# Swapping side chains on a nanobody against a Lysobacter NlpE domain protein

The target was an NlpE C-terminal OB domain-containing protein from Lysobacter, possibly just one domain of it: MNAARPLLLVAGLAATTTACATTPPAPTTTVRGQYVYMDGSHVLRPCGNATALWVVGDEDALEPLRTRSTAKSMAVGLPNQGVYAEVSGVLEPSDAVGYPQKLRATAADRLSDTLPETCAAG

The starting binder was a nanobody of 118 residues: ELQLVESGGGLVQAGGSLTVSCAASGRALGDFDMGWSRQAPGKERELVAVISSNGVTFYADTVKGRFTISRDNAKNTLYLQMNSLKPEDTAMYYCAALEGDSSFQVYWGQGTQVTVSG

Predicted structure:
């Protein structure tokens, strides 16, 4: 005769410490494309005909892009000339009409007056 | 309407220095990106230097280290200091302006001739 052990599960009130979950930072990405400055707005047209991005960021990230676009515009004699760039930042939803995403730029590299063949629309 | 007038061109010996100026009238320069371009006989116009409305500069590789662009907004004037001049710097030098936020055209001056003999 083996008596069954009653397993007394004492429901201890485990204090559920609800830690405030911190949202992980969104990953940084680099987008290759044609940067255009027009009517006070910064726009990046990604290589391969992806949807254009509204670009925002601090002056330190954006002024080199805008200045290079100005230089090209003065060289060719036409305003709003696009330049190639590799723009790093965070993709975010956008409220701008016609731009479902924006890129919050932190850096720009590889600025060029000509698009590489690997950037041609696809 | 913005008007741009260049001055200070002339004949200079190779290795010499020269400053060209661009006086603006009709509008203040402070809202404009400004630049210098040049055109030698038989060649296409090429960019020389840019200074943005925020003071960021860009230079063509052929002049980097020898030329300095600057602006004096109080005098409404753009400058190009040219040092270590070479015969290949011989060209008509044009002042240019591009209005930042709502630009619809590039404004040009009439040009000033720089001739470097050597």
């Amino acid at each position: 005769m083996n008596a069954a052990r009653p397993l007394l599960l004492v429901a201890g009130l485990a204090a559920t410490t609800t830690a405030c979950a911190t949202t992980p930072p969104a990953p940084t990405t680099t987008v290759r494309g044609q940067y255009v400055y027009m009517d006070g707005s910064h726009v990046l047209r990604p290589c391969g005909n992806a949807t254009a991005l509204w670009v925002v960021g601090d002056e330190d990230a954006l002024e080199p892009l805008r200045t290079r676009s100005t230089a090209k515009s003065m060289a060719v004699g036409l305003p709003n000339q696009g330049v190639y760039a590799e723009v790093s930042g965070v993709l975010e939803p956008s409220d701008a009409v016609g731009y479902p995403q924006k890129l919050r730029a932190t850096a720009a590299d590889r600025l060029s007056d000509t698009l590489p063949e690997t950037c041609a629309a696809g | 309407e913005l008007q741009l007038v260049e001055s200070g061109g002339g004949l200079v010996q190779a290795g010499g220095s020269l400053t060209v100026s661009c006086a603006a009238s009709g509008r203040a320069l402070g809202d404009f990106d400004m630049g210098w371009s040049r055109q030698a006989p038989g060649k296409e116009r090429e960019l020389v230097a840019v200074i943005s409305s925020n003071g960021v500069t860009f230079y063509a590789d052929t002049v980097k280290g020898r030329f300095t662009i600057s602006r004096d907004n109080a005098k409404n004037t753009l400058y190009l200091q040219m040092n270590s001049l070479k015969p290949e710097d011989t060209a008509m030098y044009y002042c240019a302006a591009l209005e930042g936020d709502s630009s619809f055209q590039v404004y040009w001056g009439q040009g000033t001739q720089v001739t470097v003999s050597g």

The site ran along a helical stretch of the target, from acidic E59, D60 and E63, past R66, T67 and R68, to T70, A71 and M74. Beside it lay a loop from G77 to N80 and a strand and loop from Y37 to G40. Numbering is sequential along each chain and follows no antibody scheme.

All structures and binding changes here were computed, and none was measured. Each round applied one or more swaps to the best design so far, called the baseline.

## Round 1: V50D

Benchmarked against the baseline, V50D ranked far lower for predicted binding. The binder's V50, in CDR2, had rested against target T67 and A71, and with aspartate there the complex could not be modelled reliably. Burying a charge against these uncharged residues probably cost water contacts that nothing replaced.

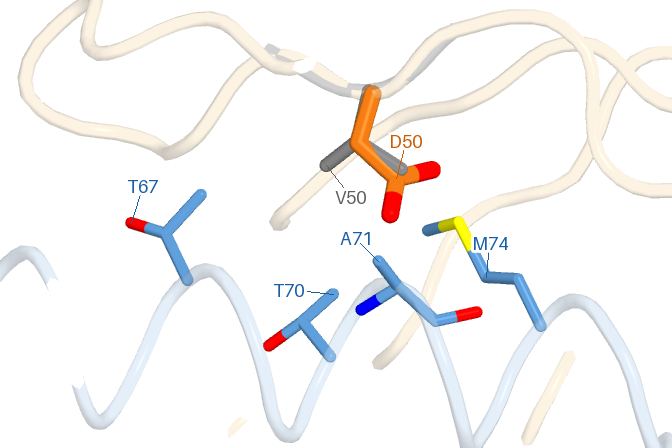
V50D laid onto the earlier pose, with the old side chain in gray, the new one in orange, and target T67, T70, A71 and M74 in blue. Only one of the repeated predictions is pictured each time, with dashes for its possible hydrogen bonds; the discussion ignores those that don't recur across predictions.

## Round 2: D33S

At a first pass, D33S seemed to hurt predicted binding badly. In CDR1, D33 had formed a salt bridge with target R66 while hydrogen bonding to and pressing against target T70. The variant found no dependable placement, plausibly because serine is shorter and has no charge to offer the arginine.

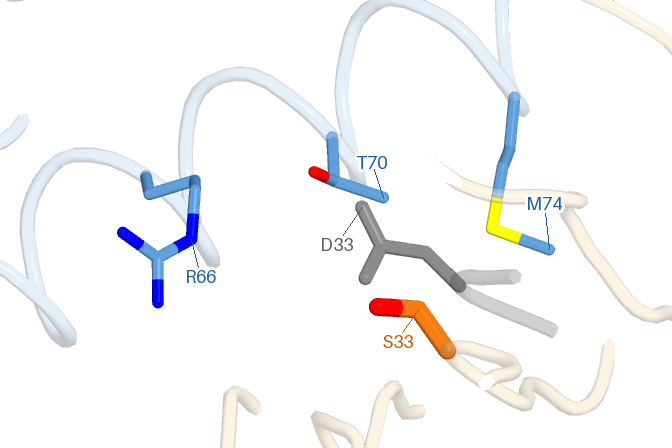
D33S beside target R66, T70 and M74.

## Round 3: V56D

It would seem that V56D left predicted affinity much lower. The CDR2 valine had leaned on target E63 and T67, and its replacement left the binding geometry uncertain. Repulsion between the new aspartate and target E63 is a likely reason.

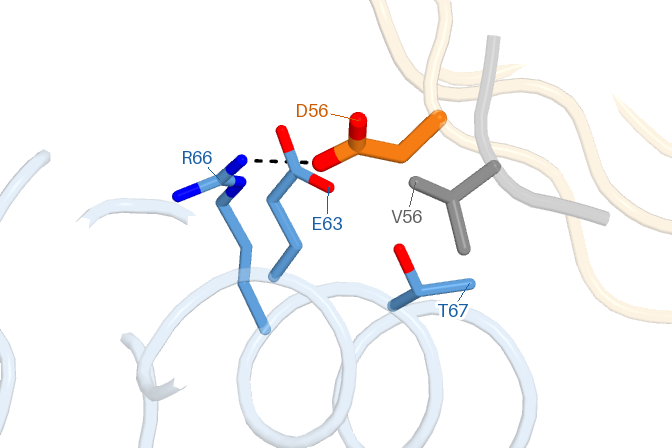
V56D beside target E63, R66 and T67.

## Round 4: L98W

After L98W, the modelled affinity was far lower. L98, in CDR3, had fitted against target T70 and P79. No convincing complex emerged with tryptophan, whose rigid double ring may have been too large for that space.

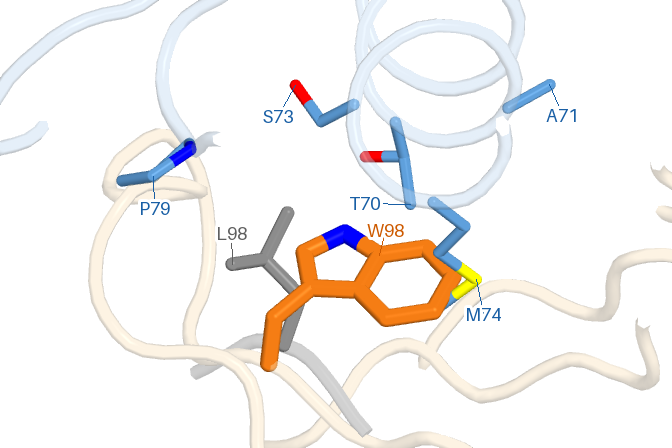
L98W laid onto the earlier pose, with target T70, A71, S73, M74 and P79.

## Round 5: G35Y

Compared with the baseline, G35Y ranked much lower for computed binding. G35, in CDR1, had only grazed target M74, and the variant could not be placed with confidence. Glycine's lack of a side chain may have left room for the target helix, room that a tyrosine would fill.

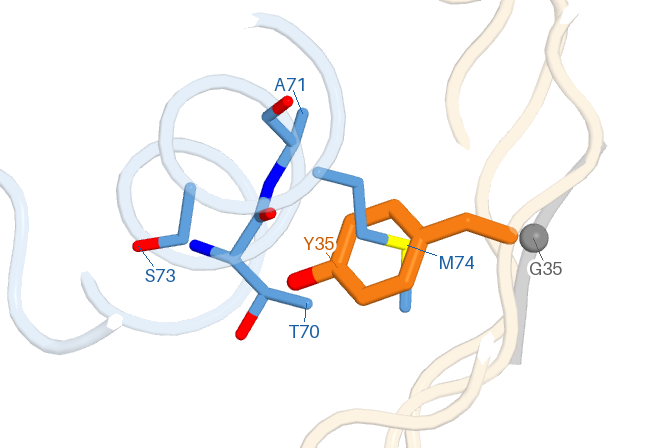
G35Y laid onto the earlier pose, with target T70, A71, S73 and M74.

## Round 6: F58H

A quick look at F58H suggested it was neutral for predicted binding. The CDR2 phenylalanine had lain against target R68 and A71. Histidine kept only the R68 contact, while binder V106 picked up target M74. A smaller flat ring apparently sufficed, but without a gain the baseline kept F58.

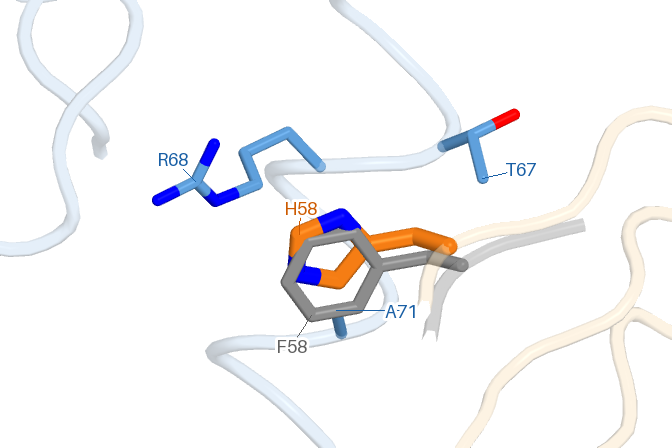
F58H beside target T67, R68 and A71.

## Round 7: M34E+N54E+F58Y

M34E+N54E+F58Y appeared to leave expected affinity far lower. In CDR1, M34 had scarcely reached target M74. In CDR2, N54 had hydrogen bonded to target E59 and E63, and F58 had covered target R68 and A71.

The variant gave no trustworthy structure. A glutamate at binder position 54 could repel the two target glutamates, and one at 34 could disturb the nanobody's core, but the loss cannot be assigned to any one of the three swaps.

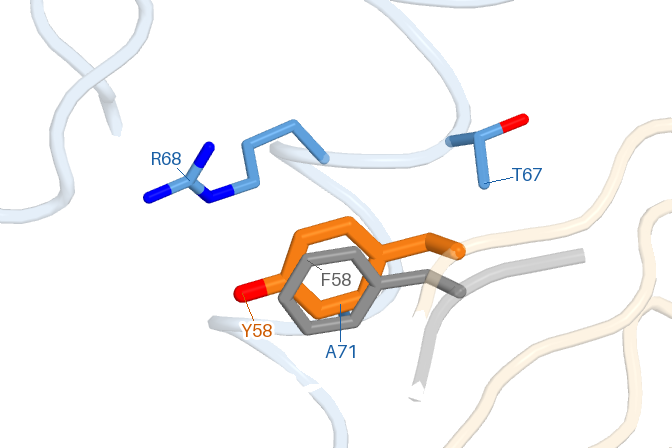
F58Y beside target T67, R68 and A71.

## Round 8: S52Y

With S52Y, predicted affinity fell steeply. The small CDR2 serine had sat just within reach of target E63, R66 and T67. Tyrosine yielded no clear binding arrangement, perhaps because its ring could not fit so close to the helix.

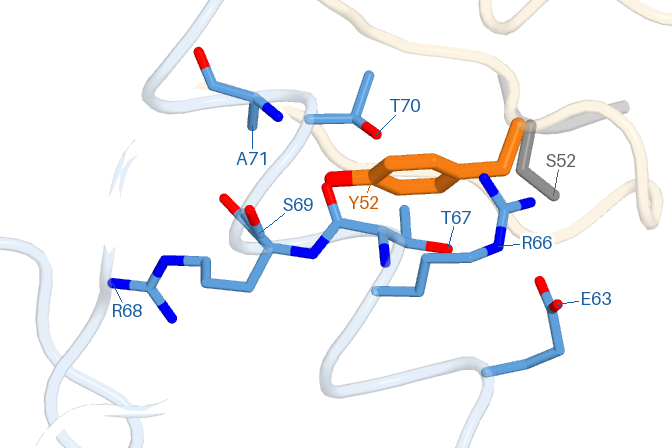
S52Y laid onto the earlier pose, with target E63 and R66 through A71.

## Round 9: V50N

Set against the baseline, V50N ranked far lower for modelled binding. The CDR2 valine's fit against target T67 and A71 again gave way to an uncertain complex. Asparagine is neutral, so charge alone cannot explain both losses here: the position seems to prefer a nonpolar side chain.

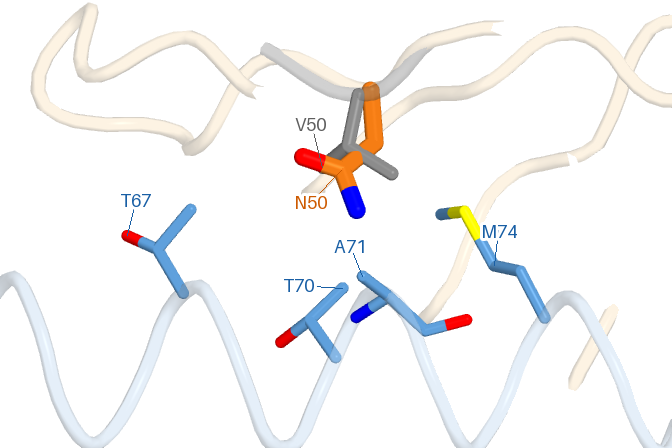
V50N laid onto the earlier pose, with target T67, T70, A71 and M74.

## Round 10: V106Q

On a quick reading, V106Q seemed to hurt predicted binding, though less severely than the earlier losses. V106, in CDR3, had nestled against target G77, and the variant's placement was unreliable. A compact valine may suit that stretch of loop better than a long, polar glutamine.

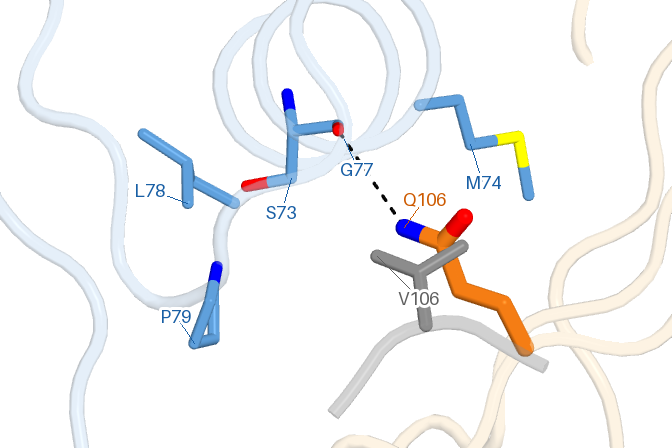
V106Q beside target S73, M74, G77, L78 and P79.

## Round 11: S103F

It would seem that S103F left computed affinity much lower. This CDR3 serine had lightly brushed target P79 and N80, and phenylalanine produced no credible docking. The slight original contacts explain little, though a bulky ring might have forced CDR3 out of shape.

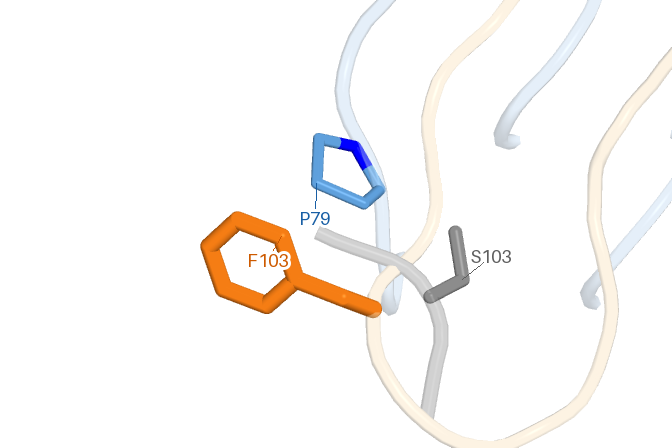
S103F beside target P79.

## Round 12: L98Y

After L98Y, the predicted affinity was about the same. Tyrosine kept the CDR3 leucine's contact with target T70 and traded P79 for S73 and M74. Binder F104 settled onto target L78 and P79, but binder A96 and W108 lost their hold on target M74.

The gains and losses may have cancelled. Position 98 tolerated tyrosine's single ring where it had not tolerated tryptophan, but leucine stayed in the baseline.

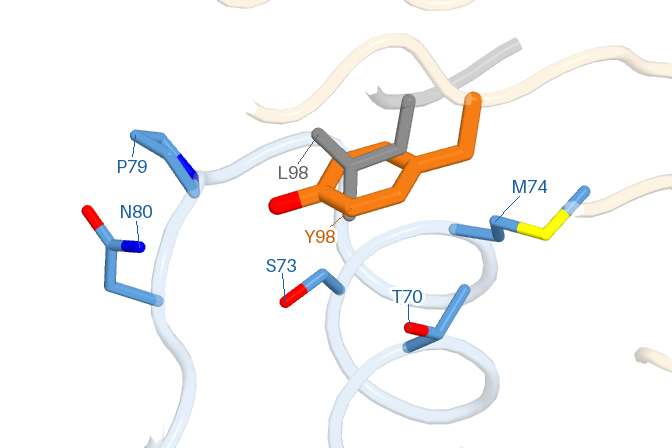
L98Y beside target T70, S73, M74, P79 and N80.

## Round 13: D33L

Benchmarked against the baseline, D33L ranked far lower for expected binding. Leucine is close to aspartate in shape, but can form neither the salt bridge to target R66 nor the hydrogen bond to target T70. The complex became uncertain, suggesting that filling this CDR1 space was not enough.

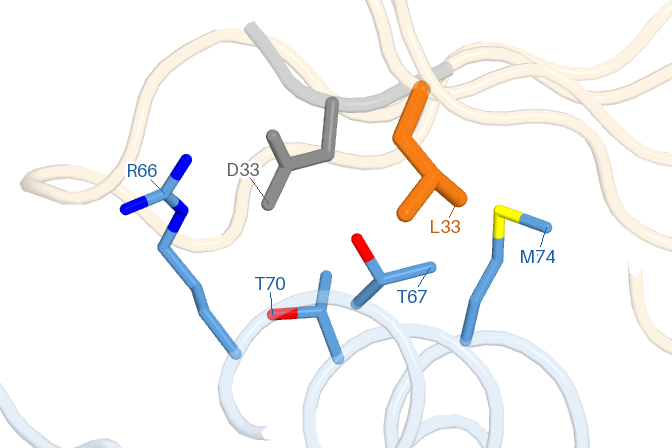
D33L beside target R66, T67, T70 and M74.

## Round 14: V56Y

At a first pass, V56Y seemed to help predicted binding greatly. Where the CDR2 valine had touched target E63 and T67, tyrosine spread over E59, E63 and P64 and hydrogen bonded to D60.

Tyrosine probably suited this acidic patch because its ring offers a broad packing surface and its hydroxyl can donate to a carboxylate, without the negative charge that aspartate had brought. V56Y entered the baseline.

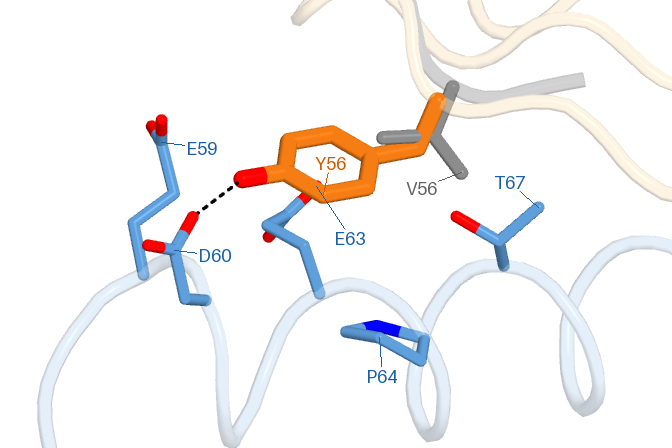
V56Y beside target E59, D60, E63, P64 and T67.

## Round 15: N54R

N54R appeared to leave modelled affinity higher. In the new baseline, the CDR2 asparagine had touched and hydrogen bonded to target E63. Arginine gave up that hydrogen bond, lay along both E59 and E63, and formed a salt bridge with E59. Elsewhere, binder D101 gained a hydrogen bond to target Y37.

A long, positive side chain likely complemented the acidic end of the helix. N54R was carried forward with V56Y.

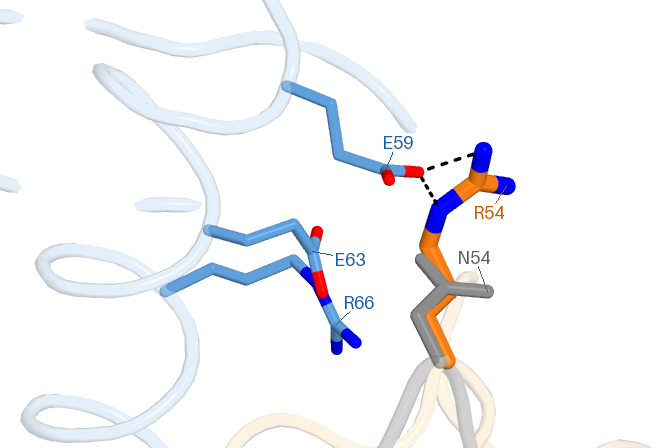
N54R beside target E59, E63 and R66.

## Round 16: G100A+D101V+S103T

After G100A+D101V+S103T, the predicted affinity was higher. All three sat in CDR3. G100 had only skimmed target Y37 and R66, whereas A100 hydrogen bonded to Y37 through its backbone. V101 lost the bond that D101 had made to that tyrosine. T103, replacing a serine with little contact, pressed on target Y37, hydrogen bonded to target N80 and used its backbone to bond to target D39.

These modest side chains may have let the loop settle closer to the target, though no swap was tested alone. All three joined the baseline.

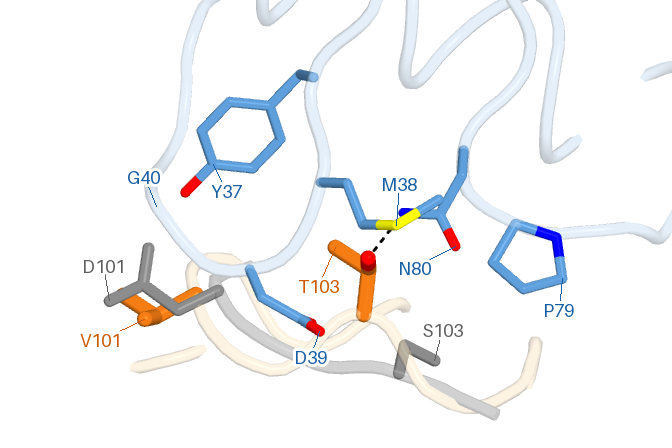
S103T and D101V beside target Y37, M38, D39, G40, P79 and N80.

## Round 17: D33H

Compared with the baseline, D33H ranked much lower for computed binding. The CDR1 aspartate's links to target R66 and T70 gave way to a complex with no reliable arrangement. Histidine can hydrogen bond but, like serine and leucine, lacks a negative charge, which points to the salt bridge as the likely requirement.

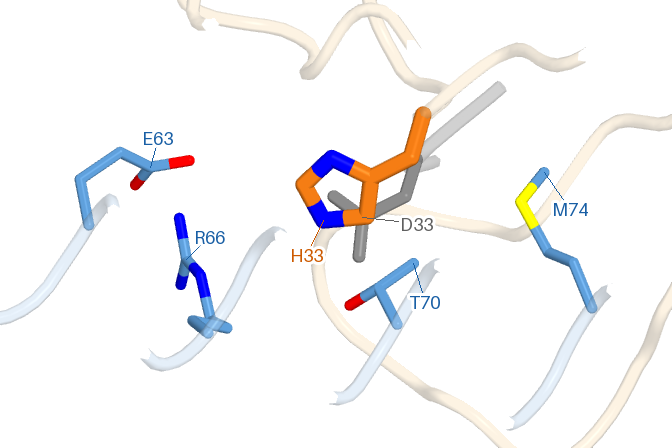
D33H beside target E63, R66, T70 and M74.

## Round 18: F104E

A quick look at F104E suggested little change in predicted binding. Both side chains merely grazed target P79, although binder T103 gained a hydrogen bond to the backbone of target D39. This CDR3 position probably faced mostly solvent, which would explain its tolerance of such different chemistry. The baseline kept F104.

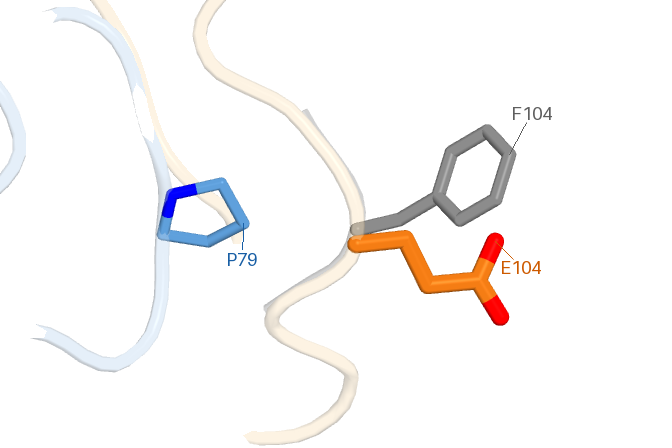
F104E beside target P79.

## Round 19: S53D+R54I+L98T

It would seem that S53D+R54I+L98T left predicted affinity far lower. In CDR2, S53 had hardly met target R66; D53 formed a salt bridge with it but also came close to the like charge of target E63. I54 still lay on target E59 and E63, without arginine's salt bridge. In CDR3, T98 rested on target M74, which L98 had only brushed.

Binder Y56 also lost its contacts with target E59, and binder T103 its backbone bond to target D39, while binder V101 gained a backbone bond to target G40. A poorer charge match at the acidic patch may have outweighed the gains, but the swaps were not separated. None was kept.

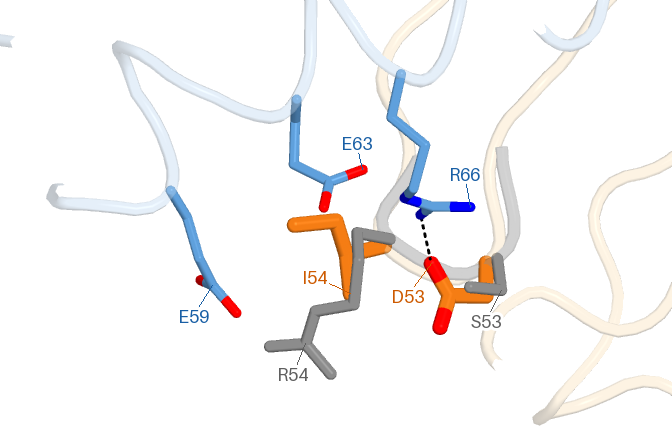
R54I and S53D beside target E59, E63 and R66.

## The resulting design

The best design carried N54R+V56Y+G100A+D101V+S103T. It ranked far above the start for predicted binding, and its interface was modelled with confidence.

Its sequence was: ELQLVESGGGLVQAGGSLTVSCAASGRALGDFDMGWSRQAPGKERELVAVISSRGYTFYADTVKGRFTISRDNAKNTLYLQMNSLKPEDTAMYYCAALEAVSTFQVYWGQGTQVTVSG

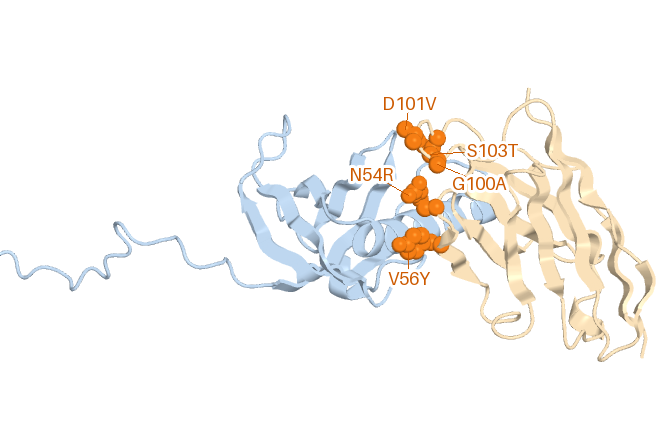
The whole final complex, with the target in pale blue, the binder in pale orange and the side chains that differ from the start as orange spheres.

## What this target wants from a binder

The predictions favored a binder that follows the changing chemistry of the target helix. At its acidic end, that meant tyrosine at binder position 56 and arginine at 54, facing target E59, D60 and E63. In the middle, it meant aspartate at 33 for target R66 and T70, a compact nonpolar valine at 50 against target A71, and a flat ring at 58 over target R68.

Further along, the final model placed nonpolar binder residues against the target: L47 on A71, A96 and W108 on M74, and V106 on G77. In CDR3, the predictions favored A100, V101 and T103 as a set, reaching target Y37, D39 and N80. Binder position 104 tolerated glutamate, and 98 tolerated tyrosine.

The predictions argued against removing the negative charge at binder position 33, adding one beside the target's acidic patch, or putting polar side chains at 50 or 106. They also disfavored tryptophan at 98 and aromatic rings at 35, 52 and 103, where a small residue making little contact did not seem to mean there was room for a large one.